# Designing a nanobody against a streptococcal ligase

The target is a putative amino acid ligase from Streptococcaceae, found clustered with an amidotransferase.

Target sequence: MSVAEFFGVAPEKIKAGFDKSRAVFGRQETFKIGDKSCTLVLIKNPVGASQALDMIKLAPYPFTLSVLLNANYADGIDTSWIWDANFEAVLDMDIPQAFAGGVRHSEIARRLRVTGYDENNITEAESLEDIMALIESQTTEHAYILATYTAMLQFREILASRHAVGKEMN

Starting nanobody, numbered sequentially: QVQLQESGGGLVQAGGSLRLSCAASAAIFSTEVMGWYRQAPGKERAAAAAATPRGVTIAADSVKGRFTISRDNAKNTVYLQMNSLKPEDTAVYYCAARSILRIGEEYWGQGTQVTVSS

In silico complex, binder last:
Amino acid sequence: MSVAEFFGVAPEKIKAGFDKSRAVFGRQETFKIGDKSCTLVLIKNPVGASQALDMIKLAPYPFTLSVLLNANYADGIDTSWIWDANFEAVLDMDIPQAFAGGVRHSEIARRLRVTGYDENNITEAESLEDIMALIESQTTEHAYILATYTAMLQFREILASRHAVGKEMN
Amino acid sequence: QVQLQESGGGLVQAGGSLRLSCAASAAIFSTEVMGWYRQAPGKERAAAAAATPRGVTIAADSVKGRFTISRDNAKNTVYLQMNSLKPEDTAVYYCAARSILRIGEEYWGQGTQVTVSS
């Protein structure tokens, strides 16, 4: 992709950042929310979710963890697959605050509680706008966001609309 | 222009209570995450509590069970009820508003001093 016109930055840097986001486990991307460094990762089955959790536990810094679970047609209506994913890995991570979001936020919150993660550090918010604003409100500077397909699309749409205001004049 | 005005700070004995208030302009209260932050001498500013427009609240681990954030929509005011105060809670407390509509758009109050004597 010739991206110099599209993004207004050097093609090498855009391509490298873009490729890096897509190359690691296929469907992840990195971006900023305010001054927060964020990584959005698609999850849709136990293997993919377990691989994402294995990757993020290597992070050498504290981070907030958001898990966004929708159950539209494109996500699959049955969310029981989250019980086959290794969410217990969160116990090896430095997560000051976890967010359970999307239409099925209560299912994710329950899944996280069963791992033994401190339930007092689990916050539920169905609204993805609220999740995004809560991430920004934390002192913790890094965030990982694991999302099912339509939750990922909604999150990206909200993010793009908010960033479009800041990029309209380049 | 968003304007935030804090009040309610002061000197209190350990074990006591204070209620901080932050009045926000009507133009932004329904679309902002309202938060309380504190900065102790020689420390970095840290989040203490926040409340979303939809009523989701969060508190830092160090203050859970002791501090409660609440909103009064009729007065466009957010409160921080601070109970069982400890000397470690001594800090300047700042009210902040963060837009849910525009990333990075934030407004800060001037701060109010809370001093907890032993």
């Amino acid at each position: 992709m010739s991206v110099a016109e599209f993004f207004g930055v050097a093609p090498e840097k855009i391509k490298a950042g873009f490729d890096k986001s897509r190359a690691v486990f296929g469907r992840q991307e990195t971006f900023k929310i305010g001054d927060k460094s964020c990584t959005l990762v698609l999850i849709k089955n136990p293997v993919g979710a377990s691989q994402a959790l294995d990757m993020i536990k290597l992070a050498p810094y504290p981070f907030t963890l958001s898990v966004l679970l929708n159950a539209n047609y494109a996500d699959g209506i049955d969310t029981s697959w989250i019980w086959d994913a290794n969410f217990e890995a969160v116990l090896d991570m430095d997560i000051p605050q976890a967010f359970a979001g999307g239409v099925r936020h209560s299912e994710i919150a329950r899944r996280l509680r069963v791992t033994g993660y401190d339930e007092n550090n689990i916050t539920e918010a169905e609204s993805l706008e609220d999740i995004m604003a809560l991430i920004e409100s934390q002192t913790t500077e890094h965030a990982y966001i694991l999302a099912t397909y339509t939750a990922m699309l909604q999150f990206r749409e909200i993010l793009a609309s908010r960033h479009a205001v800041g990029k309209e004049m380049n | 222009q968003v304007q935030l005005q804090e009040s309610g700070g002061g000197l209190v004995q350990a074990g006591g209570s204070l209620r901080l208030s932050c009045a926000a302009s009507a133009a932004i209260f329904s679309t902002e995450v309202m938060g309380w932050y504190r900065q102790a001498p020689g420390k970095e500013r840290a989040a203490a509590a926040a409340a979303t427009p939809r009523g989701v609240t969060i508190a830092a681990d160090s203050v859970k069970g002791r501090f409660t954030i609440s909103r009064d929509n009729a007065k466009n005011t957010v409160y921080l009820q601070m109970n069982s105060l400890k000397p470690e809670d001594t800090a300047v407390y700042y009210c902040a508003a963060r837009s849910i509509l525009r990333i990075g758009e934030e407004y800060w109050g001037q701060g109010t001093q809370v001093t907890v004597s032993s």

Every structure and binding effect described here is a computer prediction, not a measurement.

## T52S, R102K and G104L

Problem: How does the starting design, our baseline, respond to T52S in CDR2 with R102K and G104L in CDR3?

Solution: The mutant is a far poorer predicted binder and is dropped. In the baseline, Thr52 hydrogen-bonds to target Asp130 and rests against Leu134, Arg102 grazes target Val165, and the Gly104 backbone hydrogen-bonds to target Glu136. The mutant cannot be placed reliably, and no single change can be blamed.

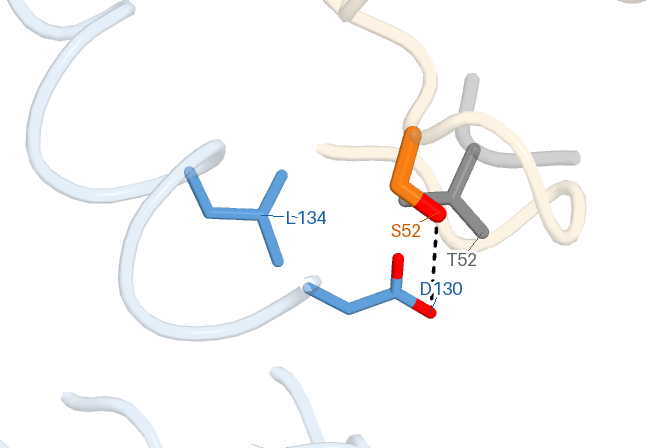
T52S beside target Asp130 and Leu134, with the old side chain gray, the new one orange and target residues blue. Dashes in these pictures mark polar contacts in a single prediction; some don't hold up in repeat predictions, and the text doesn't count them.

## T52V and R98Y

Problem: What happens when T52V accompanies R98Y in CDR3?

Solution: The pair is predicted to diminish binding sharply, so the baseline stands. Valine lacks the hydroxyl that Thr52 offers target Asp130, while tyrosine replaces an arginine lying against target Glu136 and Ser137. Either loss could matter, but no dependable binding arrangement emerges.

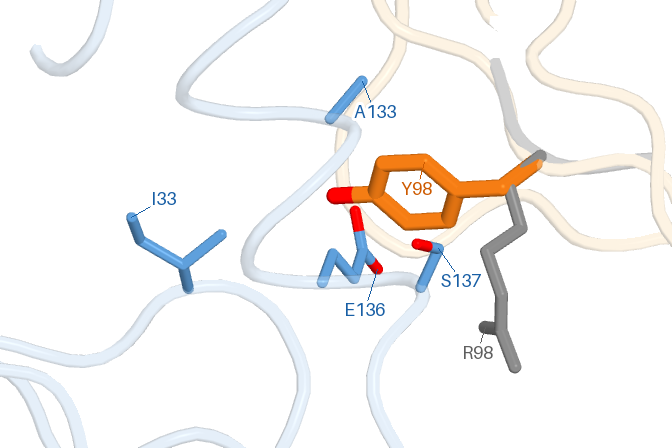
R98Y overlaid on the earlier design's pose, near target Ala133, Glu136 and Ser137.

## T52K

Problem: What does T52K do alone?

Solution: By the model, this mutant is far less likely to bind, and it is discarded. Lysine might in principle pair with target Asp130, but the nanobody's placement becomes uncertain. The space beside target Asp130 and Leu134 probably suits compact threonine better than a long, charged chain.

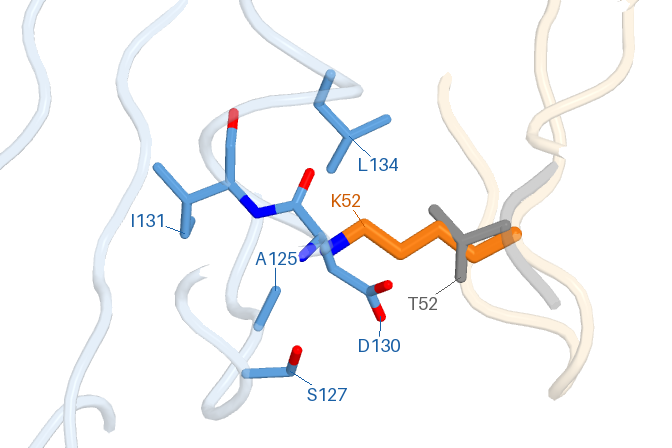
T52K overlaid on the earlier design's pose, near target Ser127, Asp130 and Leu134.

## T31N, E32S and R54S

Problem: How do T31N and E32S in CDR1 fare with R54S in CDR2?

Solution: They are predicted to boost binding and enter the baseline together. Arg54 lay against target Ser127 and Asp130; Ser54 instead hydrogen-bonds to that aspartate, while binder Thr52 loses its own bond to it. Neither CDR1 position holds a steady contact before or after. Ser54 is thus a plausible contributor, though its effect is not isolated.

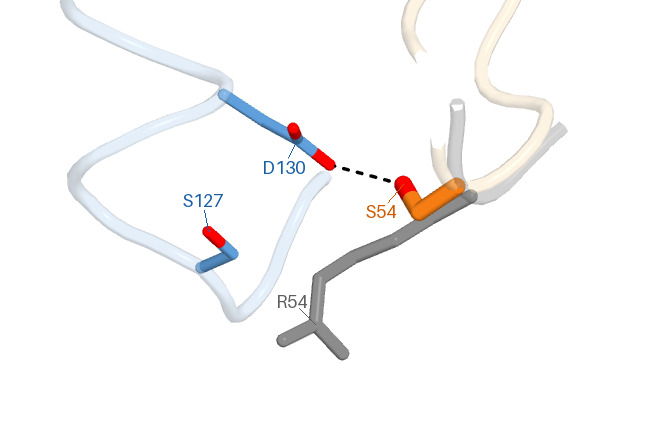
R54S beside target Ser127 and Asp130.

## S54K, I58L and I100Y

Problem: What follows from S54K and I58L in CDR2 plus I100Y in CDR3?

Solution: Predicted binding falls steeply, and the changes are rejected. They replace the serine bonded to target Asp130, the isoleucine against target Gln97 and Phe99, and a residue whose backbone bonds to target Arg162. The larger lysine and tyrosine may crowd the interface, but the modelled complex is too uncertain to tell.

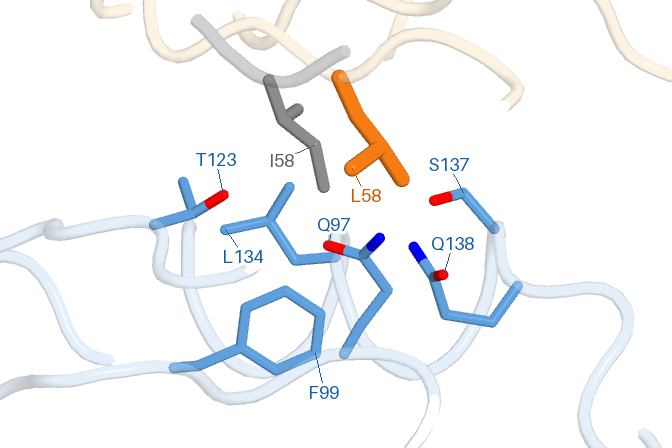
I58L among target Gln97, Phe99, Thr123 and Leu134.

## I58Y and L101D

Problem: What is the effect of I58Y with L101D in CDR3?

Solution: This mutant is a poorer predicted binder and is set aside. Tyr58 keeps the contact with target Gln97 but trades Phe99 for Gln138. Asp101 only brushes target Arg162, as leucine did, along with Val165, and forms no salt bridge. Binder Thr52 regains its bond to target Asp130, evidently not enough to compensate.

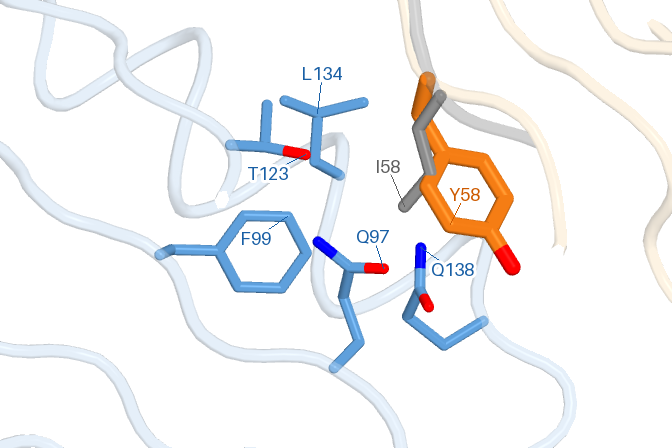
I58Y near target Gln97, Phe99 and Gln138.

## V56T

Problem: How does V56T in CDR2 affect the design?

Solution: It is predicted to be strongly deleterious, so valine stays. Val56 sits against target Ala125, whereas Thr56 only skims target Thr123 and Glu124. Framework Tyr37 gains packing against target Ser137 without rescuing the mutant. Since valine and threonine are similar in shape, position 56 probably needs a nonpolar surface.

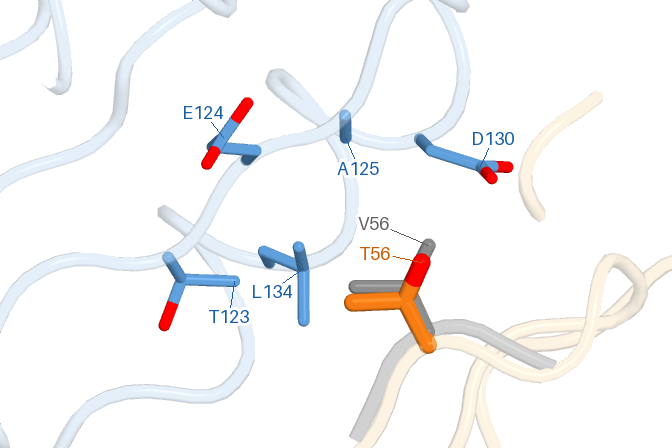
V56T near target Thr123, Glu124 and Ala125.

## I58H, R98T and I103R

Problem: What comes of combining I58H with the CDR3 changes R98T and I103R?

Solution: The model finds binding much less likely, and the baseline is retained. Ile58 met target Gln97 and Phe99, Arg98 met target Glu136 and Ser137, and Ile103 met target Arg162. Arg103 might repel that target arginine, though there is no trustworthy placement to check.

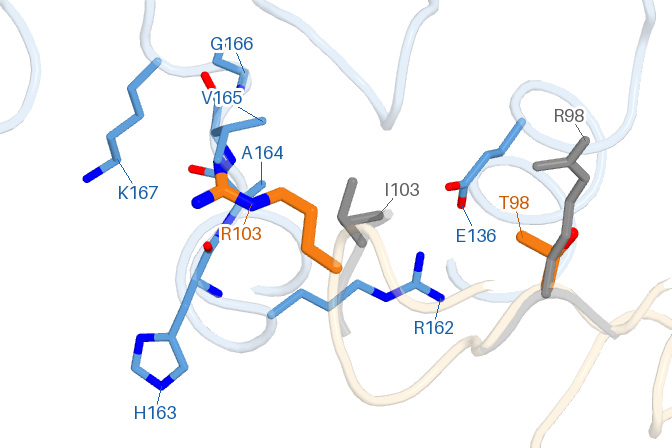
I103R and R98T overlaid on the earlier design's pose, near target Glu136, Arg162 and His163.

## E106V

Problem: What does E106V in CDR3 do?

Solution: It yields a better predicted binder, which becomes the baseline. Neither glutamate nor valine touches the target steadily here, so direct contacts do not explain the gain. Binder Thr52 recovers its hydrogen bond to target Asp130, suggesting an indirect effect.

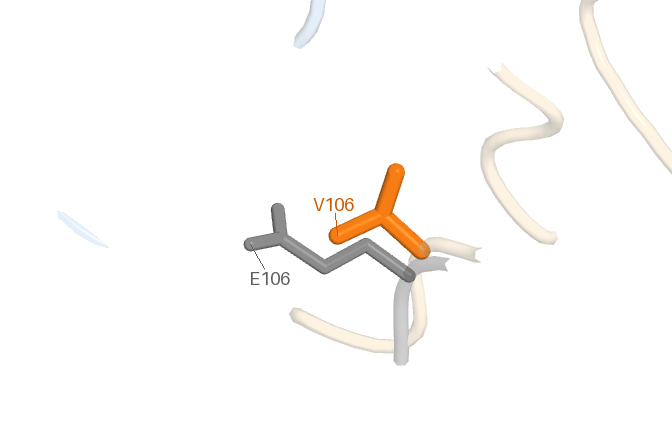
E106V, with no target residue close enough to be drawn.

## V33W

Problem: How does the design respond to V33W in CDR1?

Solution: The change is predicted to diminish binding greatly and is not kept. Val33 nestles against Ala133 on a target helix. With tryptophan, the model settles on no convincing complex, perhaps because the large ring holds the surfaces apart.

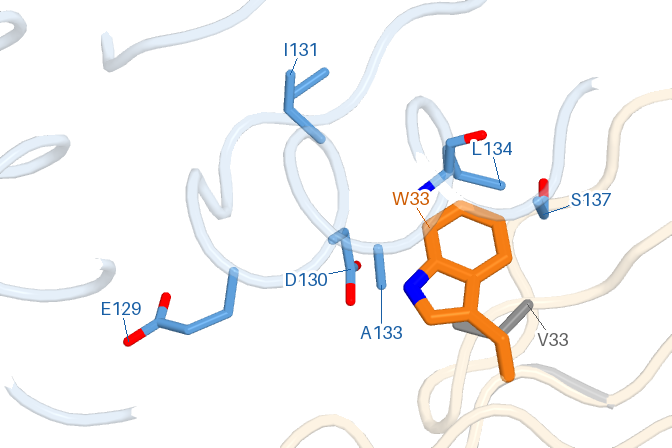
V33W overlaid on the earlier design's pose, near target Asp130, Ala133 and Ser137.

## L101K, R102L and G104Q

Problem: What happens when CDR3 takes L101K, R102L and G104Q?

Solution: A far poorer predicted binder results, leaving the baseline in place. Arg102 now spans target Val165, Gly166 and Met169 in the baseline, but Leu102 reaches only Val165. Gln104 grazes target Glu136 without glycine's backbone hydrogen bond, and binder position 101 remains peripheral. Both the lost packing and the lost bond may contribute.

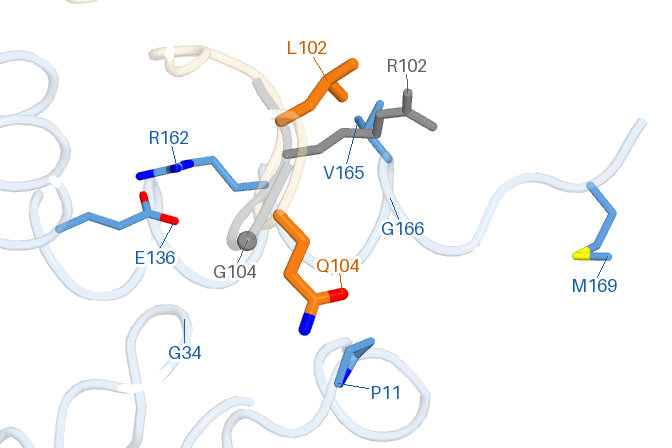
R102L and G104Q near target Glu136, Val165, Gly166 and Met169.

## N31T, I58V and V106E

Problem: How does I58V fare alongside the reversions N31T and V106E?

Solution: The combination is predicted to be roughly neutral and is not adopted. Val58 keeps target Gln97 and exchanges Phe99 for Leu134. Binder positions 31 and 106 still lack steady contacts, and Thr52 loses its bond to target Asp130. Because E106V helped alone, opposing effects may be cancelling.

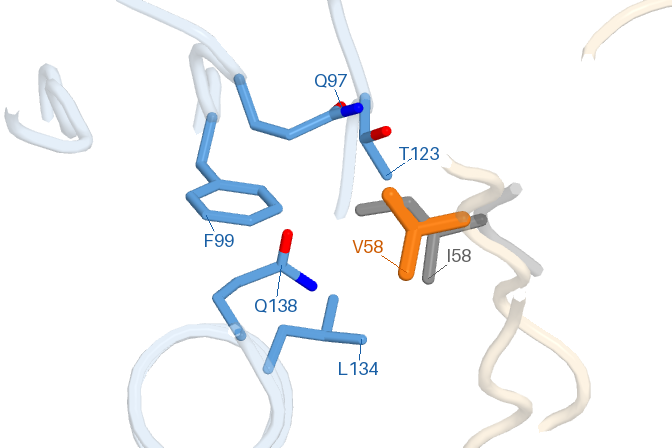
I58V near target Gln97, Phe99 and Leu134.

## P53E

Problem: What is the effect of P53E in CDR2?

Solution: By the model, binding is about as likely as before, and proline stays. Pro53 only brushes target Asp130, and Glu53 makes no lasting contact. This side chain seems to contribute little to the interface.

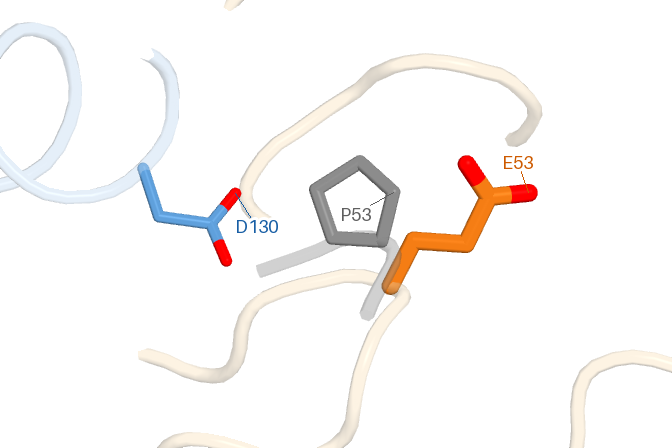
P53E beside target Asp130.

## A50S, I58L and L101F

Problem: What do A50S and I58L in CDR2 do together with L101F?

Solution: They are predicted to be deleterious and are left behind. Leu58 retains target Gln97 and Phe99 and adds Thr123 and Leu134, while binder Ile100 gains contact with target Ala133. Like their predecessors, Ser50 skims target Leu134 and Ser137, and Phe101 skims target Arg162 and Val165. The contacts do not explain the decline: more packing need not mean a better design.

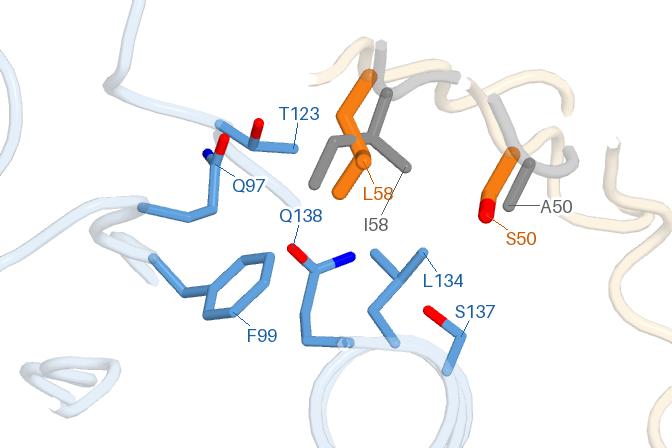
I58L and A50S near target Gln97, Phe99, Leu134 and Ser137.

## R102E and I103D

Problem: How do R102E and I103D in CDR3 affect the design?

Solution: The mutant is a much poorer predicted binder and is discarded. Asp103 forms a salt bridge with target Arg162, but sits near the like-charged Glu136 and gives up isoleucine's packing against target Ile33, Leu159, Arg162 and His163. Glu102 makes only glancing contacts where arginine lay along the target helix. Backbone bonds from binder Ser99 to target Arg162 and binder Gly104 to target Glu136 also vanish. The salt bridge apparently cannot repay these losses.

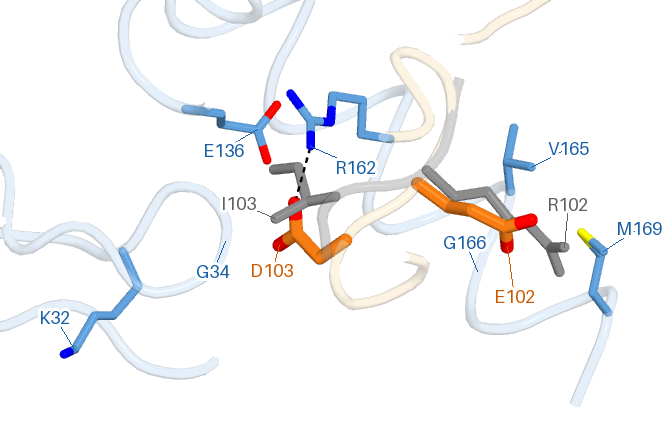
I103D and R102E near target Glu136, Arg162, Val165 and Met169.

## V56I and I58N

Problem: What follows from V56I and I58N in CDR2?

Solution: The pair is predicted to be beneficial and is carried forward. Ile56 preserves the nonpolar contact with target Ala125, while Asn58 leaves target Gln97 and Phe99 for Thr123. Framework Asp61 gains packing and a hydrogen bond with target Asn121, and binder Arg98 stops packing against target Glu136. The nanobody may sit better along these strands, though neither change can be credited alone.

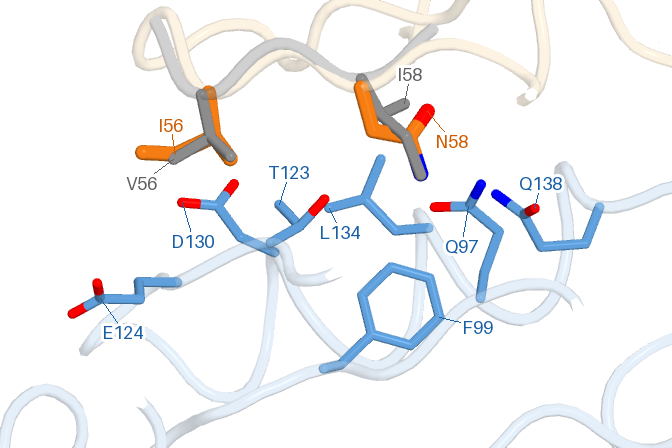
I58N and V56I near target Gln97, Phe99 and Thr123.

## What the predictions favor

The best design carries T31N, E32S, R54S, V56I, I58N and E106V. It is a far better predicted binder than the start, with a confidently modelled interface.

Final sequence: QVQLQESGGGLVQAGGSLRLSCAASAAIFSNSVMGWYRQAPGKERAAAAAATPSGITNAADSVKGRFTISRDNAKNTVYLQMNSLKPEDTAVYYCAARSILRIGEVYWGQGTQVTVSS

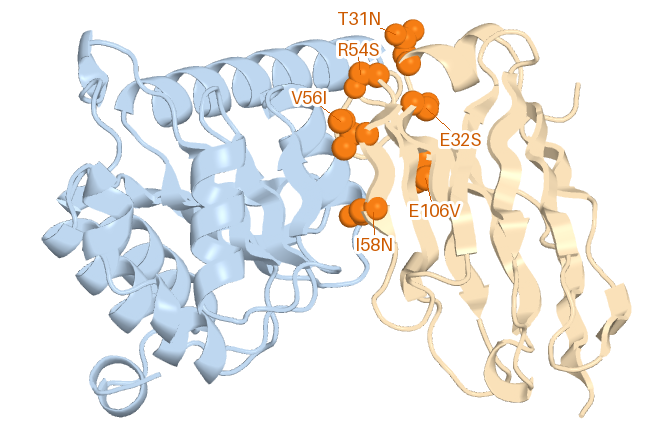
The final complex, with the target pale blue, the binder pale orange and side chains that differ from the start as orange spheres.

Against the target helix bearing Asp130, Ala133 and Leu134, the predictions favor compact binder residues: nonpolar Val33, and Thr52 and Ser54 as hydrogen-bond partners for the aspartate. Facing target Ala125, they favor valine or isoleucine at position 56. Binder position 58 is less certain because it never changes alone: asparagine appears in an improved mutant, valine in a neutral one, and leucine, tyrosine and histidine only in poorer ones.

In CDR3, the favored pattern is a long Arg102 across target Val165, Gly166 and Met169, a hydrophobic Ile103 against target Ile33, Arg162 and His163, and Arg98 against target Ser137. Backbone hydrogen bonds tie Ile100 to target Arg162 and Gly104 to target Glu136. The framework also takes part, with Tyr37, Ala47, Asp61 and Lys64 hydrogen-bonding to target Ser137, Thr139, Asn121 and Asn120, respectively.

Single changes argue against tryptophan at binder position 33, lysine at 52 and threonine at 56. Combined changes also caution against acidic residues at 102 and 103 and against replacing Gly104. Overall, the predictions favor keeping the close fit and backbone hydrogen bonds over adding bulk or a lone complementary charge.